Client: Which surface of the target does the binder cover?

Consultant: The target is the small ribosomal subunit protein uS8 from Pseudomonadota. The nanobody lies across a charged helix and a neighbouring strand, and extends over a loop to another, partly hydrophobic helix. Both the structures and the outcomes here are computed predictions, with nothing measured.

Client: These are the sequences, each numbered sequentially rather than by an antibody scheme.

Target: MSMQDPIADMFTRVRNAQQRLKPFVLCPKTNYKATILDVLAREGFINGYETVEMDGKPQLKIQLKYHDGQSVIHKISRVSKPSLPVYAAFDDMEPVCNGLGIRIISTSNGLMSDRELRALHADKKTKLGGEVVGEVL

Starting binder: QVQLVESGGGLVQAGGSLRLSCAASGSDFSFKYAGWYRQAPGKQRELVAAIWDNGNIVYADSVKGRFTLSRDNAKNTVYLQMNSLKPEDTAVYYCNVTIGGAYWGQGTQVTVSS

Computed backbone of the complex, before any changes:
């Protein structure tokens, strides 16, 4: 581990690679990083990812997504940090950029976007929330 | 390469039932996540029910008690049993399966007449 916040490191690698229009980026694998990428993939921000081995160490090969020569991810930010966790109830979270972006929320059931959580509670004000891992636009 | 085939949609009267199926082919890989989404005309696609590989299931409040999500791992298939259907359930229903990437079915129309 080269940093105190491996999730922030992954986000930085994604951001830098997209600015250079790379087709993919490598990041040291953890299962938690993979679950974050699962949310990004189903929300359409990346094409997917796969595990590759390099020098005996598992890597996540993240397949970056572009539309008309521009990255689909415009901003990707770490919100909750190991030294400063951030939690939010769903009702306290406004949509990112009027719904064009998402927050990645760690819930008791699994990692989900705030967009997915909002659909689950469209008819009721029952609160569901969790740790805000990051924001993506 | 994973391909998803949804089936089981159709026209039904209010109070009726339908069972949607989403079968994955091209992989004997267990789902990490499977979700049913729906999109009514002029509305955004919304999550209806989802299951993770640890067995956790969530339902939208609008369908709790009426819809049941289930999974047959041997067949790589996810089912959505929809009972007590209402006209507001009318939508195109999509399945989404996550196996290192997001895969979406083509959608199946569900129409509930009053």
């Amino acid at each position: 581990m080269s940093m105190q916040d491996p999730i922030a490191d992954m986000f930085t690698r994604v951001r830098n690679a997209q600015q250079r229009l790379k087709p993919f980026v490598l990041c040291p694998k953890t299962n938690y990083k993979a679950t974050i990428l699962d949310v990004l993939a189903r929300e359409g921000f990346i094409n997917g990812y796969e595990t590759v081995e390099m020098d005996g160490k598992p890597q996540l090969k993240i397949q970056l997504k572009y539309h008309d020569g521009q990255s689909v991810i415009h901003k990707i930010s770490r919100v909750s940090k190991p030294s400063l966790p951030v939690y939010a109830a769903f009702d306290d979270m406004e949509p990112v950029c009027n719904g064009l972006g998402i927050r990645i929320i760690s819930t008791s059931n699994g990692l989900m976007s705030d967009r997915e959580l909002r659909a689950l509670h469209a008819d009721k004000k029952t609160k569901l929330g969790g740790e805000v891992v990051g924001e993506v636009l | 390469q994973v391909q998803l085939v949804e089936s089981g949609g159709g026209l039904v009267q209010a109070g009726g039932s339908l069972r949607l199926s989403c079968a994955a082919s091209g992989s004997d890989f267990s789902f990490k996540y499977a979700g049913w989404y729906r999109q009514a005309p002029g509305k955004q696609r919304e999550l209806v029910a989802a299951i993770w590989d640890n067995g956790n299931i969530v339902y939208a409040d609008s369908v709790k008690g009426r819809f049941t999500l289930s999974r047959d791992n041997a067949k790589n298939t996810v089912y959505l049993q929809m009972n007590s259907l209402k006209p507001e359930d009318t939508a195109v229903y999509y399945c989404n399966v996550t196996i290192g990437g997001a895969y979406w079915g083509q959608g199946t129309q569900v129409t509930v007449s009053s």

What happens with Y33->R in the binder's CDR1 and I57->T in CDR2?

Consultant: This variant scores above the start and becomes the reference, the design that further substitutions build on. Y33 rests against target R42. R33 keeps that contact despite the like charge and adds a salt bridge to target E116, while T57 only grazes target N109. The bridge is the likely gain, though the substitutions come as a pair.

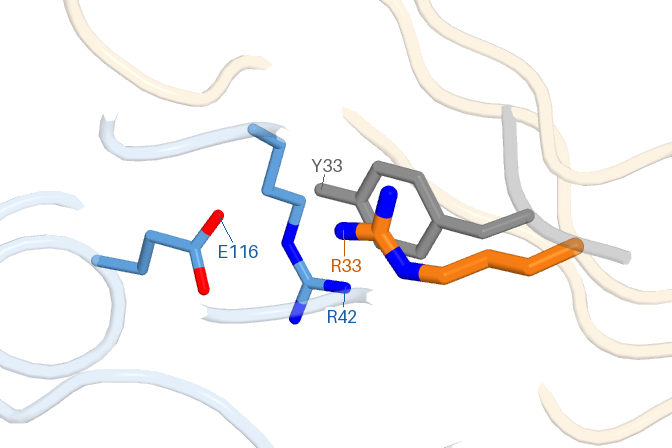
Y33->R beside target R42 and E116, with the old side chain gray, the new one orange and target residues blue. Only one of the repeated predictions is pictured each time, with dashes for its possible hydrogen bonds; the text goes by what most predictions agree on, which may be fewer bonds.

Client: How about R33->L with Y59->N in CDR2?

Consultant: It is far inferior by the score, and the reference stays. No reliable pose emerges, so the new contacts are unknown. Leucine cannot form a salt bridge with target E116, but replacing Y59, which only brushes target L120, may also matter.

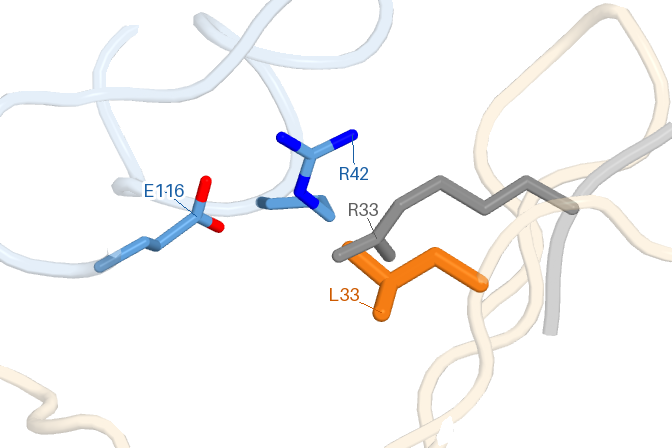
R33->L with target R42 and E116.

Client: And N96->L in CDR3?

Consultant: It scores about level with the reference, which is retained. Leucine lies against target R42, which asparagine hardly reaches, but binder W104 loses its own contact there. Hydrogen bonds gained elsewhere bring no net advantage.

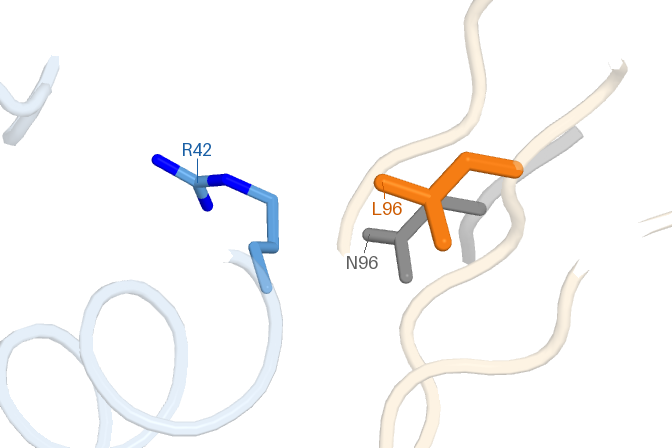
N96->L with target R42.

Client: What does T98->E in CDR3 do?

Consultant: The score is essentially unchanged, so T98 stays. Threonine sits against target D38. Glutamate forms a salt bridge with target R42 but also brings its negative charge close to D38, and the attraction and repulsion plausibly cancel.

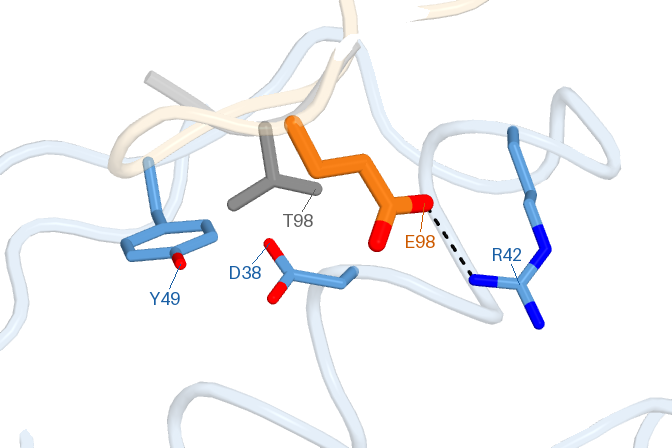
T98->E among target D38, R42 and Y49.

Client: Suppose W52->E in CDR2 is combined with N96->Y?

Consultant: That scores far below the reference and is dropped. The broad W52 ring covers target N109, G110 and M112, whereas glutamate scarcely meets N109. Y96 hydrogen-bonds to target D38 and contacts A41 and R42, but the pose shifts and binder R33 loses its bridge to E116. Either the missing ring or the added bulk could be responsible.

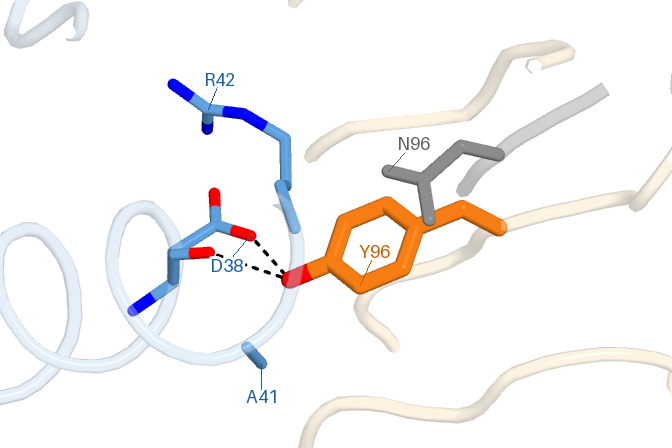
N96->Y beside target D38, A41 and R42.

Client: What about T57->P, with G100->T and G101->P in CDR3?

Consultant: The variant is inferior by the score and is not kept. P57 has no consistent target contact, T100 leans on target Y49 more than glycine does, and P101 still only skims it. These contacts do not explain the decline, though replacing flexible glycines and adding prolines may constrain the backbone unfavorably.

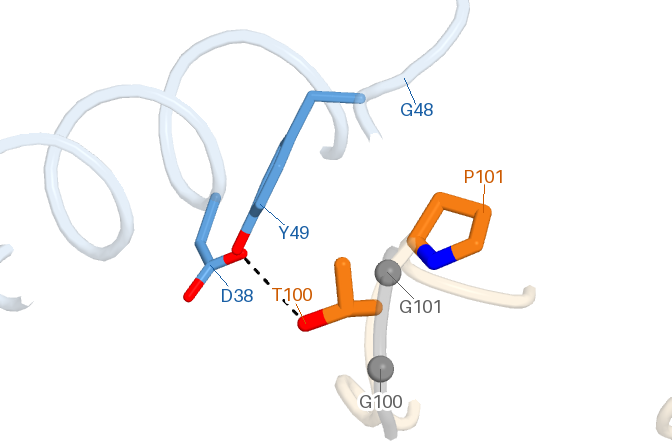
G100->T and G101->P near target D38, G48 and Y49.

Client: And G101->Y alone?

Consultant: This one is superior by the score and takes over as the reference. Where glycine offers almost nothing, tyrosine lies along target strand residues N47, G48 and E50 and hydrogen-bonds to E50. Binder G100 also gains a backbone hydrogen bond with target Y49. That bond appears with N96->L too, without a net benefit, so the tyrosine's own contacts are the likelier cause.

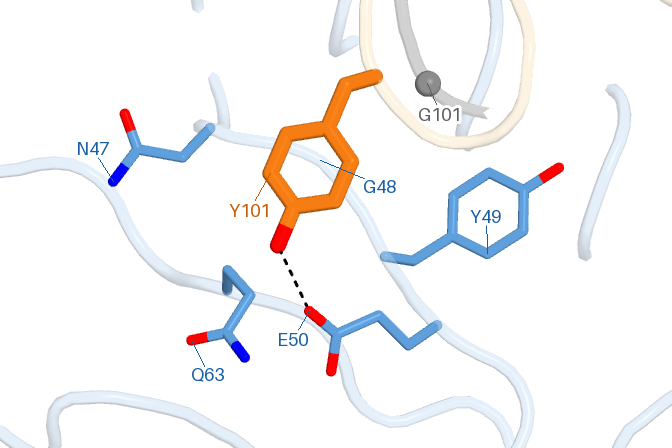
G101->Y along target N47, G48, Y49, E50 and Q63, with the old binder laid onto the new pose.

Client: How does K32->L in CDR1 fare?

Consultant: It scores below the reference, so lysine remains. K32 forms a salt bridge with target D38 and a hydrogen bond with Y49. Leucine still touches D38 but can make neither bond, suggesting that this spot needs a positive, hydrogen-bonding group.

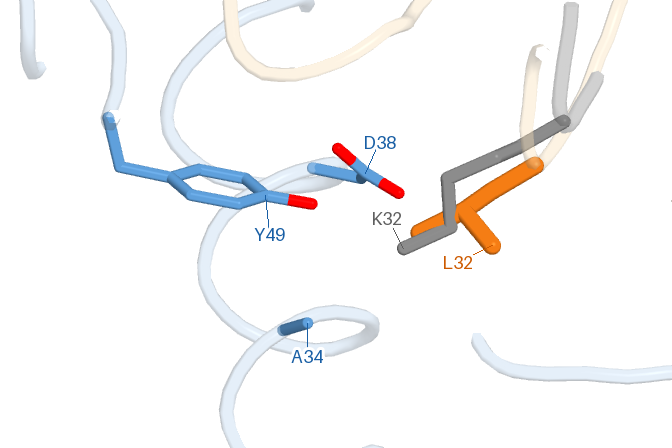
K32->L with target A34, D38 and Y49.

Client: What of R33->Y together with T98->H?

Consultant: By the score it is far inferior, and neither is adopted. Y33 keeps the contact with target R42 but gives up the bridge to E116. H98 presses on target D38 and R42, while binder Y101 loses its hydrogen bond to E50. The missing bridge and crowding by histidine could both contribute.

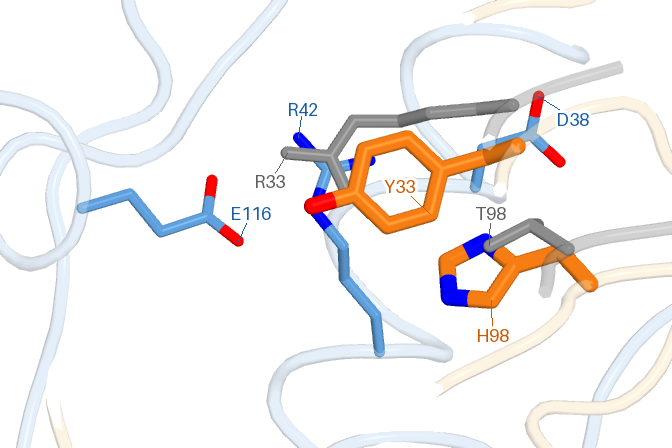
T98->H and R33->Y with target D38, R42 and E116.

Client: What follows from K32->R, Y59->L and T98->S?

Consultant: The combination scores above the reference and replaces it. R32 preserves lysine's bonds to target D38 and Y49, adds hydrogen bonds to N31 and T35, and lies against A34 and D38. Its broad guanidinium group can serve several partners at once. S98 recedes from D38, perhaps making room, and L59 is as peripheral to target L120 as tyrosine. Arginine looks like the main contributor, but no variant isolates it.

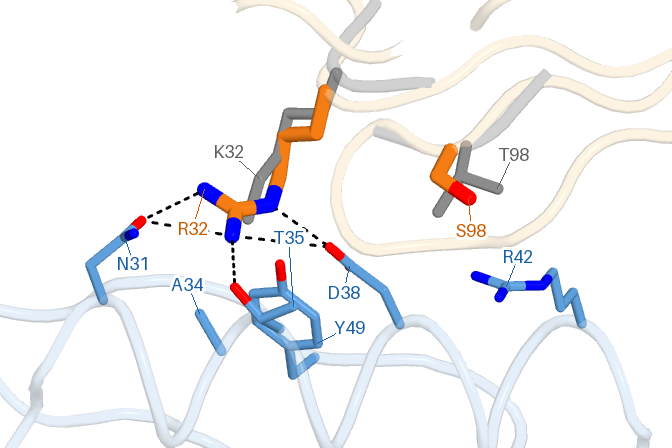
K32->R and T98->S near target N31, A34, T35, D38, R42 and Y49.

Client: And if the substitution is Y101->L?

Consultant: The result is inferior by the score, and tyrosine is kept. Leucine contacts only target G48, giving up N47 and the hydrogen bond to E50. Binder R32 also loses its bonds to target N31 and T35. Hydrophobic bulk alone apparently cannot replace a flat ring with a hydroxyl.

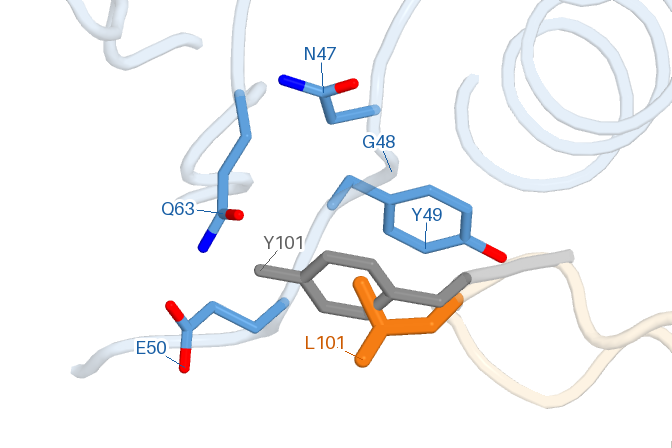
Y101->L along target N47, G48, Y49, E50 and Q63.

Client: How does R33->L do alongside N96->Q?

Consultant: It falls far below the reference in score and is set aside. Both new side chains rest on target R42, but L33 has no bridge to E116, and binder R32 loses its bond to target N31. Leucine at 33 thus fares badly with different partners, which points toward arginine's importance without proving it.

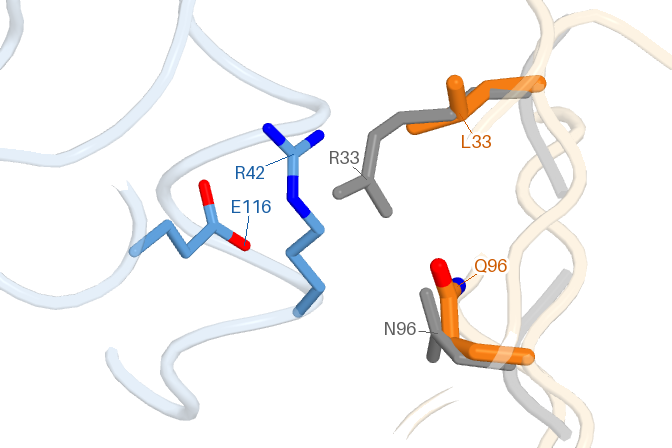
R33->L and N96->Q with target R42 and E116.

Client: What about A102->M in CDR3?

Consultant: That variant is far inferior by the score, so alanine stays. Methionine meets the same target residues, A41 and R42. Although new hydrogen bonds form elsewhere, binder R32 loses its bonds to target N31 and T35 and its packing against D38. The longer side chain probably fits poorly against the helix and nudges nearby contacts out of place.

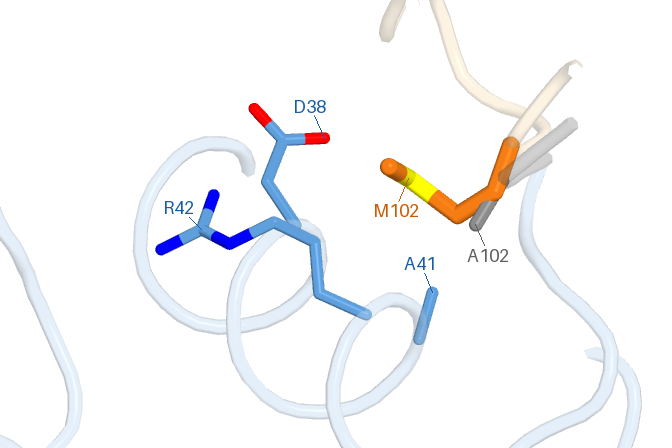
A102->M beside target D38, A41 and R42.

Client: And R32->S, N56->W in CDR2, and G100->D?

Consultant: Together they score far below the reference, which stands. The prediction settles on no trustworthy pose. Serine lacks the charge and reach of R32 toward target D38, tryptophan replaces an asparagine bonded to the target N109 backbone, and aspartate adds charge where G100 pairs with target Y49. Their effects cannot be separated.

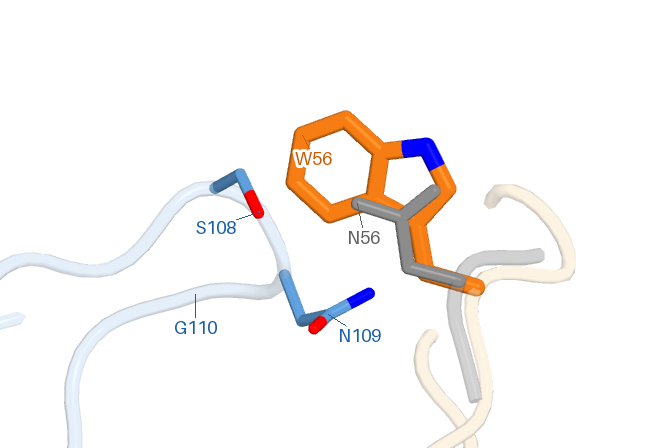
N56->W near target S108, N109 and G110, with the variant laid onto the earlier design's pose.

Client: What happens with R33->K and Y101->R?

Consultant: The pair is far inferior by the score and is not carried forward. K33 remains near the like charge of target R42 without bridging to E116, so positive charge alone seems insufficient. R101 only grazes target G48 and forms no salt bridge with E50. Binder R32 again loses its bonds to target N31 and T35.

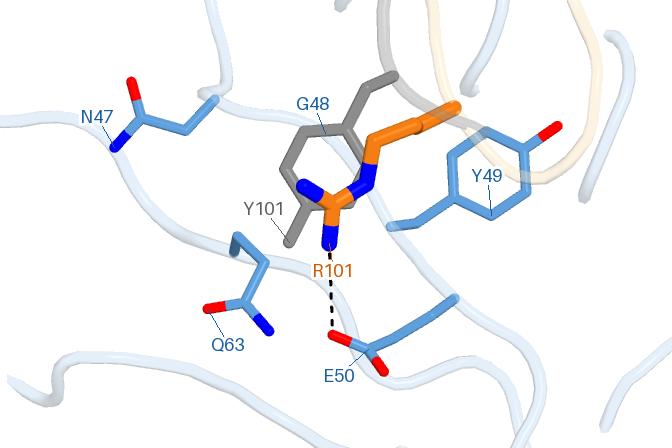
Y101->R along target N47, G48, Y49, E50 and Q63.

Client: Which design is best overall?

Consultant: The one carrying K32->R, Y33->R, I57->T, Y59->L, T98->S and G101->Y. It scores far above the start, with a confidently predicted interface.

Final binder: QVQLVESGGGLVQAGGSLRLSCAASGSDFSFRRAGWYRQAPGKQRELVAAIWDNGNTVLADSVKGRFTLSRDNAKNTVYLQMNSLKPEDTAVYYCNVSIGYAYWGQGTQVTVSS

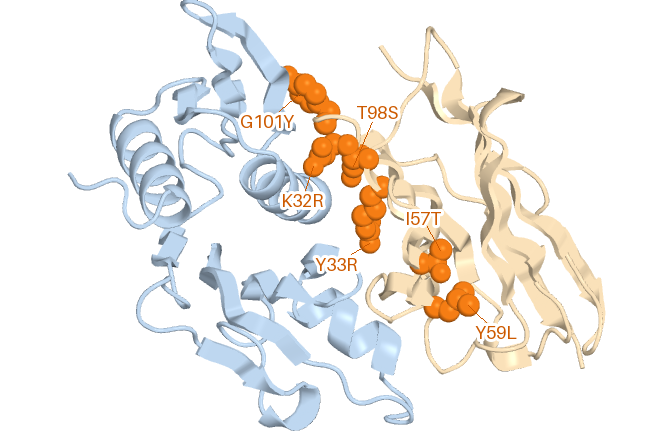
The whole final complex, with the target pale blue, the binder pale orange and side chains that differ from the start as orange spheres.

Client: So what does this target want from a binder?

Consultant: The predictions favor arginine at binder 32, engaging target D38 and its polar neighbours, and arginine at 33, reaching E116, although neither arginine is introduced alone. They favor tyrosine at 101 along the target strand, with G100 pairing backbone to backbone with Y49, and a small residue at 102 against A41 and R42.

The rest of the modelled interface is present from the start. Binder W52 covers target N109, G110 and M112, and N56 bonds to the N109 backbone. Binder L47, V58 and A60 give target L120 hydrophobic company, D61 bonds to its backbone, and Y37 hydrogen-bonds to E116.

The predictions disfavor leucine at 32 or 101, methionine at 102 and, less certainly, replacing R33 or W52 or stiffening the CDR3 glycines. Extra contact with target R42 from 96 or 98 brings no predicted gain.